# Nanobody replacements against a YdhG-like domain-containing protein

The target was a YdhG-like domain-containing protein from Bacteroidota: MNNQVTEYIENAPIEQKEMMKIIRELIHQNVPNLIEEFKWNRPVFKTTKDFAYFQVNKNYLTLGFSMDIDKIIDPKNKLEGTGKTMRHIKLKHTTEIDRTELKTWFLAITNN

The starting nanobody, numbered sequentially rather than by an antibody scheme, was: QVQLVETGGGLVQPGGSLRLSCAASGFTFILYIMGWARQVPGKGLEWVSYINGDGEAKYQDSVKGRFTISRDNAKSTVYLQMNSLKPEDTAVYYCATFDVDLDGEAEIDSWGQGTQVTVSS

Here is the predicted structure of the unmutated complex.
């Protein structure tokens, strides 16, 4: 557990703090040998390369995906972004977190 | 209540300088990527510069070398020093928070009311 990542999460507004705690735990439970980094003053999660990040915003949390995004199966079309290497979702409330879906996504992008 | 209040705009001659300030409140300042966007007459809103909580900054090519962004985390304030101003820098300048991906692609999240900068003889 990276102390700078912990401090970022603990200083966030309450809803975003809880969402990041849930997702951080989900990543640790499902991605072996992950490394937590703190880049550009926000949490980044890495295996062979950076695969996800958090960004606190005014009214939502951004969860970004930065590795093998073409492996994500997104039938509900939740992913946003037009670049070749990155996608993200924006989360306003903890009730928007689909743990089964995110587990599937993290497994897909990190099994390289 | 997120608030961003810009000051320091005005009328200046070409080659002149201005310093913009933005007072931020209602959020934990150091967590946010702060910066400036501008709206040039007849064009859309475009990012100018942004700076993370550690003081690392990025600049639009058209202002690089002339503008300097900085932040004071203790005062929750972000600054834009604008030197060697040109008529094409005439715009409304907005203090903003940015959502920036790992490749540096920036989306403007929140912005203030703006301050007019006019560069004219």
């Amino acid at each position: 557990m990276n102390n700078q990542v912990t401090e970022y999460i603990e200083n966030a507004p309450i809803e975003q703090k809880e969402m990041m705690k849930i997702i951080r735990e989900l990543i640790h439970q499902n991605v072996p040998n992950l490394i937590e980094e703190f880049k550009w003053n926000r949490p980044v999660f890495k295996t062979t390369k950076d695969f996800a990040y958090f960004q606190v915003n005014k009214n939502y949390l951004t969860l970004g995906f930065s590795m093998d995004i073409d492996k994500i199966i997104d039938p509900k079309n939740k992913l946003e972004g037009t670049g070749k290497t990155m996608r993200h979702i924006k989360l306003k409330h903890t009730t928007e977190i689909d743990r089964t879906e995110l587990k599937t996504w993290f497994l897909a992008i990190t099994n390289n | 209540q997120v608030q961003l209040v810009e000051t320091g705009g005005g009328l200046v001659q070409p080659g002149g300088s201005l310093r913009l300030s933005c007072a931020a409140s209602g959020f934990t300042f150091i967590l946010y990527i702060m910066g400036w966007a501008r709206q040039v007459p007849g064009k859309g809103l475009e990012w100018v510069s942004y700076i993370n909580g550690d003081g690392e900054a990025k600049y639009q090519d058209s202002v690089k070398g002339r503008f300097t962004i900085s932040r004071d985390n203790a005062k929750s304030t972000v600054y834009l020093q604008m030197n060697s101003l040109k008529p094409e820098d005439t715009a409304v300048y907005y203090c903003a928070t940015f959502d920036v991906d790992l490749d540096g692609e920036a989306e403007i999240d929140s912005w203030g009311q703006g301050t007019q900068v006019t560069v004219s003889s």

All structures, and all verdicts on whether a change helped or harmed binding, were computed rather than measured.

## G to S at position 53

Replacing G with S at position 53, in CDR2, was predicted to be advantageous. The glycine had only grazed target N41, whereas the serine formed a hydrogen bond to it. A small hydroxyl group suits an asparagine amide, and this bond probably outweighed the loss of packing between binder D101 and target M86. The mutant became the running best.

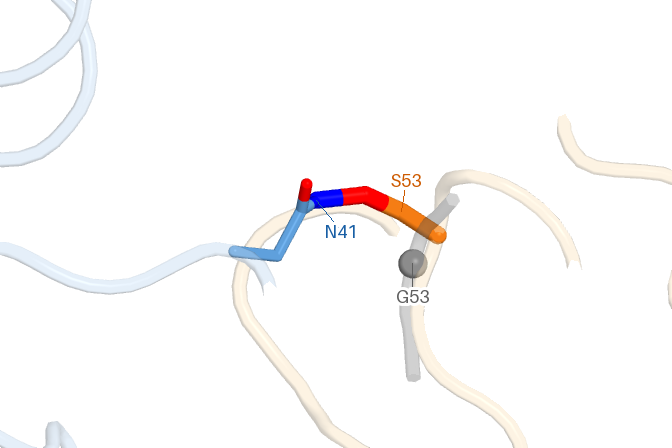
G to S at position 53 beside target N41, with the old side chain gray, the new one orange and target residues blue, as in every close-up. Throughout, dashed lines are the polar contacts of just the one model drawn; only those that persist from model to model count as bonds in the text.

## E to S at position 56, D to L at 109 and S to P at 110

This mutant combined one CDR2 replacement with two in CDR3, and the modelled interface deteriorated sharply. No reliable pose emerged, so the running best stood. Binder E56 had packed against target W40, while binder D109 had rested on target N57 and hydrogen-bonded to the backbone of target K58, which binder S110 brushed. Leucine cannot make such a side-chain bond and proline restricts the backbone, but the blame could not be apportioned.

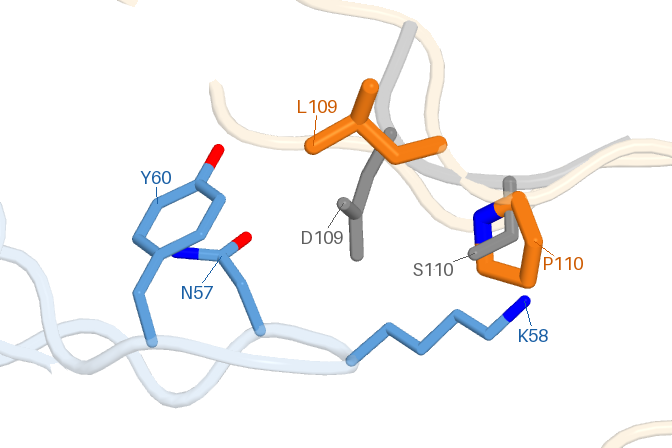
D to L at 109 and S to P at 110, laid onto the earlier design's pose, with target N57, K58 and Y60.

## L to F at position 31, I to L at 33 and L to F at 102

Together, these replacements in CDR1 and CDR3 were predicted to be severely damaging, and they were dropped. Binder L31 had lain against target Y8, N11 and A12, binder I33 against target W40, and binder L102 against target Y53 and M86. Every replacement stayed hydrophobic, yet the mutant could not be placed with confidence, suggesting that shape mattered at one or more of these sites.

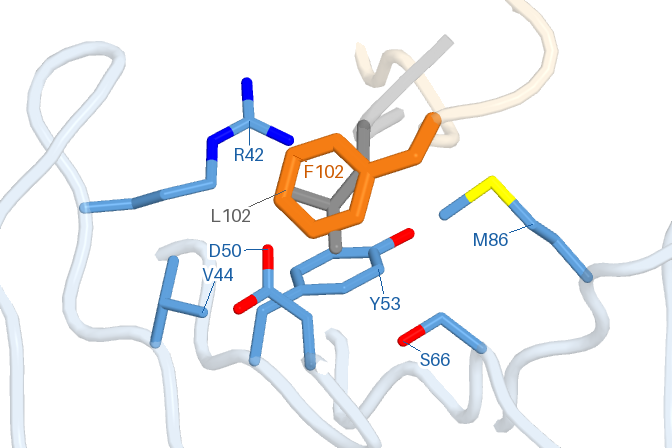
L to F at position 102, with target R42, V44, Y53 and M86.

## F to W at position 98

With W in place of F at position 98, in CDR3, the modelled interface deteriorated greatly, and the running best was kept. The phenylalanine had made only glancing contact with target Q55 and N57, and the mutant had no dependable pose. So light a contact did not explain the loss, although the larger ring may have disturbed the loop itself.

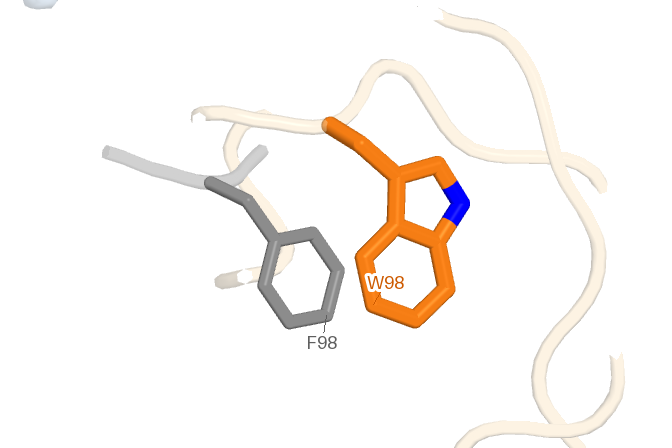
F to W at position 98, with no target residue close enough to be drawn.

## L to Y at position 31

The modelled interface improved when CDR1 position 31 went from L to Y, and this mutant became the running best. Like the leucine, the tyrosine packed against Y8 and N11 of the target helix, but it exchanged target A12 for F38, whose aromatic ring is a natural partner.

Elsewhere, the backbone of binder F98 gained a hydrogen bond to target Q55, and binder L102 and D103 settled against target W40 and G83, respectively. Binder V2 lost its packing on target K58, as did binder Y32 on target V56 and N57. The benefit may therefore have come partly from a wider resettling.

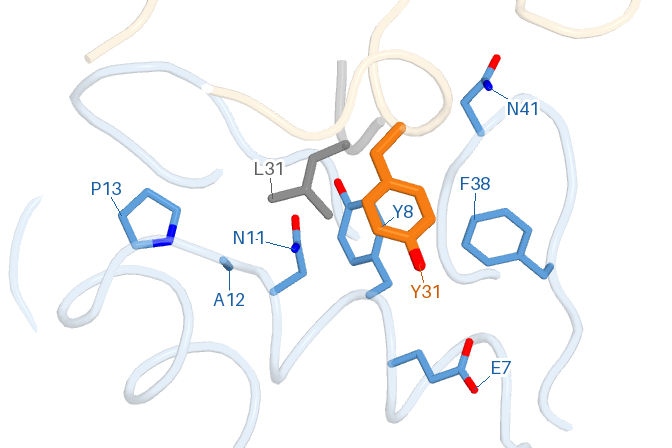
L to Y at position 31, with target Y8, N11, A12 and F38.

## Y to H at position 50, S to I at 53 and D to P at 101

These replacements in CDR2 and CDR3 were jointly predicted to be highly damaging; no credible pose was found, and none was retained. Binder Y50 had lacked a lasting target contact, and binder D101 had only skimmed target R42, Y53, M86 and H88. Binder S53, however, had bonded to target N41 through both backbone and side chain. Losing that hydroxyl was one possible cause, and a proline constraining CDR3 was another.

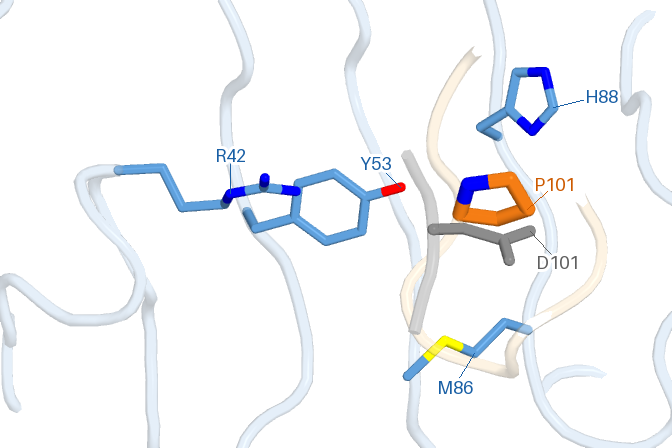
D to P at position 101, with target R42, Y53, M86 and H88.

## D to S at position 54

Changing D to S at CDR2 position 54 was predicted to be very damaging, so the running best was unchanged. The aspartate had held no consistent contact with the target, and the serine mutant yielded no trustworthy pose. The contacts offered no explanation.

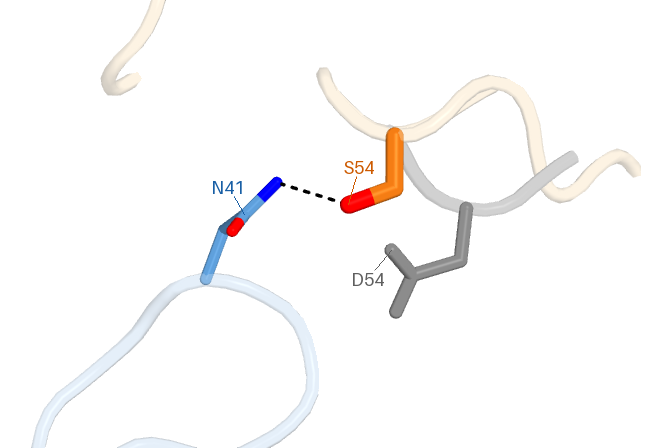
D to S at position 54, near target N41.

## I to Y at position 30

The modelled interface deteriorated markedly with Y instead of I at CDR1 position 30, and the mutant was set aside. Both residues bonded to target N41 through their backbone, so the ring added no contact. Meanwhile, binder F98 lost its bond to target Q55, and binder D103 lost its packing on target G83 and its bond to the backbone of target T85. In this setting, the tyrosine seemed to unsettle CDR3 indirectly.

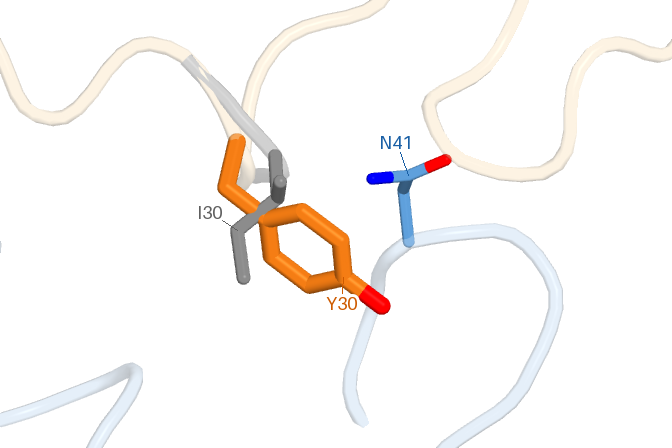
I to Y at position 30, beside target N41.

## Y to F at position 32, Y to G at 50 and D to L at 101

A heavy penalty was predicted for this mutant, which altered every CDR, and it was discarded without a convincing pose. Binder Y32 had been in faint contact with target N41 and V56, binder D101 had remained at the edge of the patch around target R42 and M86, and binder Y50 had made no stable contact. Such weak interactions did not account for the damage, which may have arisen within the nanobody.

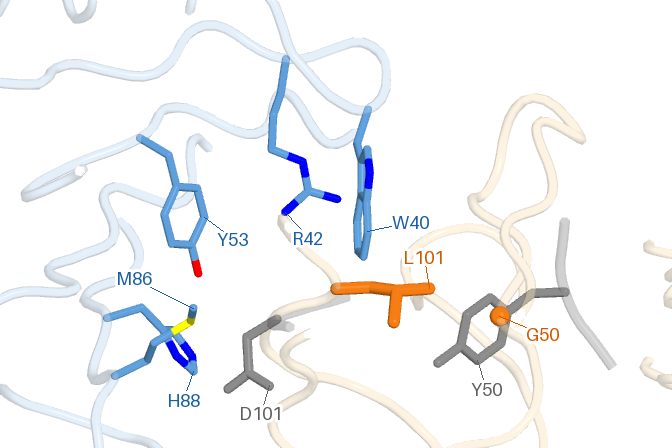
D to L at 101 and Y to G at 50, with target W40, R42, Y53, M86 and H88.

## D to G at position 103

Replacing D with G at position 103, in CDR3, was predicted to be damaging, and the aspartate stayed. It had packed against target G83 and M86 and hydrogen-bonded to the backbone of target K84, T85 and M86, as well as to the T85 side chain. Glycine kept only a light touch on M86. A carboxylate is well suited to accepting bonds from a loop's backbone amides, so its removal probably cost CDR3 an anchor.

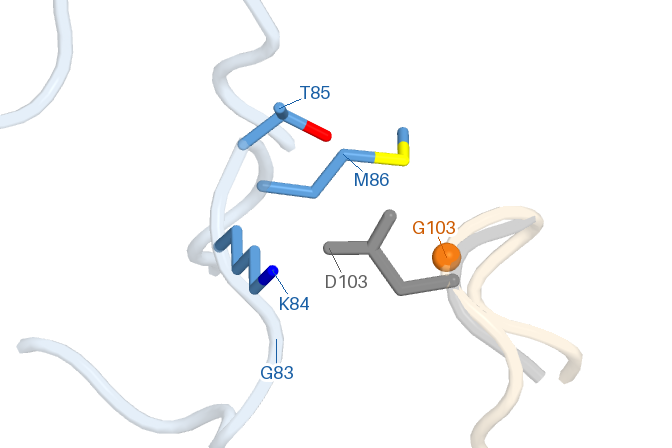
D to G at position 103, with target G83, K84, T85 and M86.

## I to Y at position 30, Y to I at 32 and D to S at 54

With these replacements in CDR1 and CDR2, the modelled interface improved greatly, and the mutant became the running best. Binder Y30 now bonded to target N41 through its side chain rather than its backbone, and binder S54 packed against the same asparagine. Binder I32 packed against target N57 and K58, where the tyrosine had merely brushed target N41 and V56.

Binder V2 and F27 also came to rest on target K58, whose long aliphatic stem suits hydrophobic neighbours. Binder Y31 left target F38 and gained a bond to the backbone of target Y8, while the backbone bonds from binder S53 to target N41 and from binder F98 to target Q55 disappeared.

The replacements at 30 and 54 had each been very damaging alone, so their predicted effects depended on context. The smaller residue at 32 may have let the loops settle differently, but it was never tried alone and could not be given the credit.

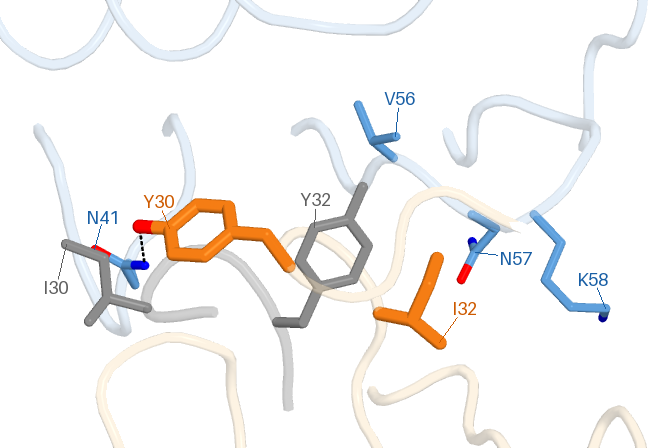
Y to I at 32 and I to Y at 30, with target N41, V56, N57 and K58.

## T to V at position 97

T to V at position 97, at the base of CDR3, was predicted to be tolerated. The threonine had just reached target K58, and the similarly shaped but nonpolar valine packed against it. The closer contact brought no clear benefit, so the replacement was not carried forward.

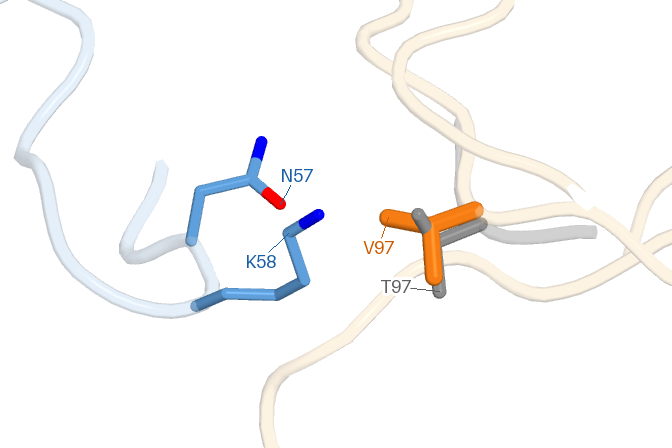
T to V at position 97, with target N57 and K58.

## D to E at position 99

The modelled interface held about level when CDR3 position 99 went from D to E, and the running best remained. The longer glutamate preserved the aspartate's bond and packing with target T62 and added bonds to target N57 and Y60. However, binder D103 lost its bond to target T85, and binder E107 its salt bridge with target K90. The gains and losses apparently cancelled.

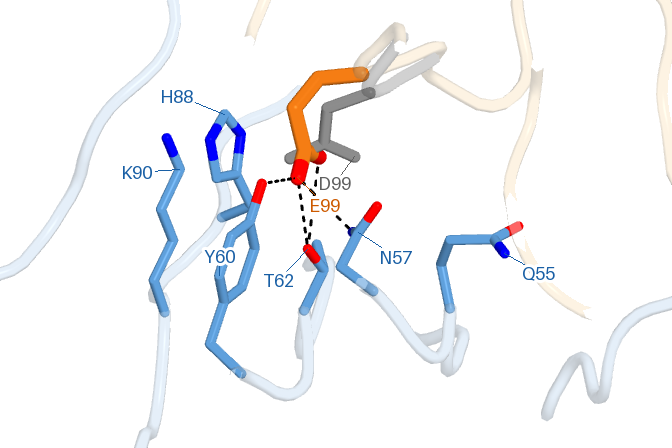
D to E at position 99, with target N57, Y60, T62 and K90.

## Y to S at position 31

Exchanging Y for S at CDR1 position 31 was predicted to be severely damaging, with no reliable pose, and the tyrosine was kept. It had packed against target Y8, N11, A12 and V56, bonded to the backbone of the first three, and used its own backbone to bond to target Q55. Serine also carries a hydroxyl, but presumably lacked the bulk and reach to fill this site.

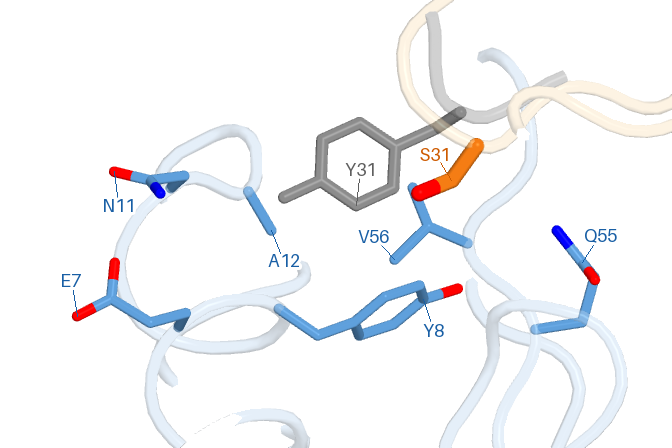
Y to S at position 31, laid onto the earlier design's pose, with target Y8, N11, A12, Q55 and V56.

## S to Y at position 54

The modelled interface deteriorated steeply with Y replacing S at CDR2 position 54, so serine was retained. Both residues packed against target N41, and binder L102 even gained packing on target V44. The contacts did not explain the decline, though crowding by the ring was conceivable.

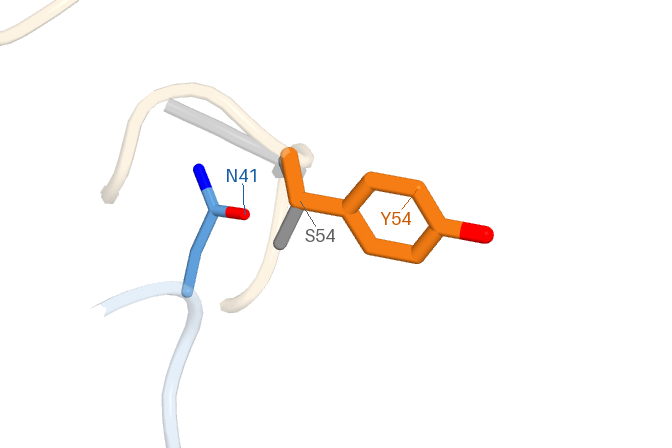
S to Y at position 54, beside target N41.

## F to D at position 27

F to D at position 27, in CDR1, was predicted to be strongly damaging and was not adopted. The phenylalanine had packed against target K58, but the aspartate made no lasting contact despite its complementary charge. Binder T28 took up packing on that lysine, while binder D109 lost its salt bridge to it and binder Y30 its bond to target N41. The ring probably both cushioned the lysine and supported CDR1.

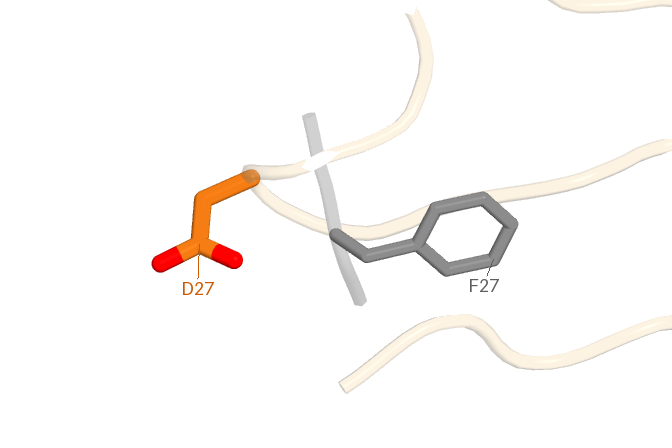
F to D at position 27, with the old binder laid onto the new pose and no target residue close enough to be drawn.

## The overall best design

The best design carried I to Y at position 30, L to Y at 31, Y to I at 32, G to S at 53 and D to S at 54. It was predicted to be far better than the start, with a confidently modelled interface.

Its sequence was: QVQLVETGGGLVQPGGSLRLSCAASGFTFYYIIMGWARQVPGKGLEWVSYINSSGEAKYQDSVKGRFTISRDNAKSTVYLQMNSLKPEDTAVYYCATFDVDLDGEAEIDSWGQGTQVTVSS

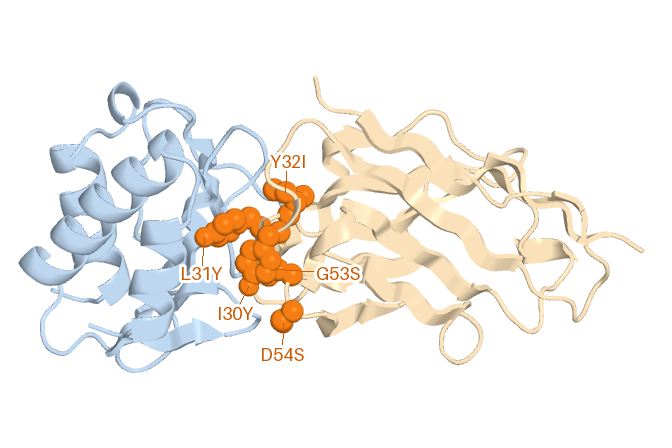
The final complex, with the target pale blue, the binder pale orange and the side chains that differ from the start as orange spheres.

## What this target wants from a binder

The predictions favored tyrosine at binder position 31, packing around target Y8, N11 and A12 and bonding to their backbone. Target N41 was best met by hydroxyl-bearing binder residues: Y30, S53 and S54, with those at 30 and 54 favored only in combination with I32. Target K58 drew hydrophobic packing from binder V2, F27 and I32, and polar contacts from binder D109 and S110. Target W40 was covered by binder I33, Y50, N52, E56 and V100.

In CDR3, the predictions favored D103 against target T85 and M86, and accepted either acidic residue at 99 facing target T62. Binder L102 on target Y53 and M86, and binder E107 paired with target K90, also featured in the best model, though neither was tested alone.

The predictions argued against serine at 31, glycine at 103, aspartate at 27, tryptophan at 98 and tyrosine at 54. They also cautioned against assuming that a residue with little target contact was free to change, or that a replacement would behave the same way alone as in combination.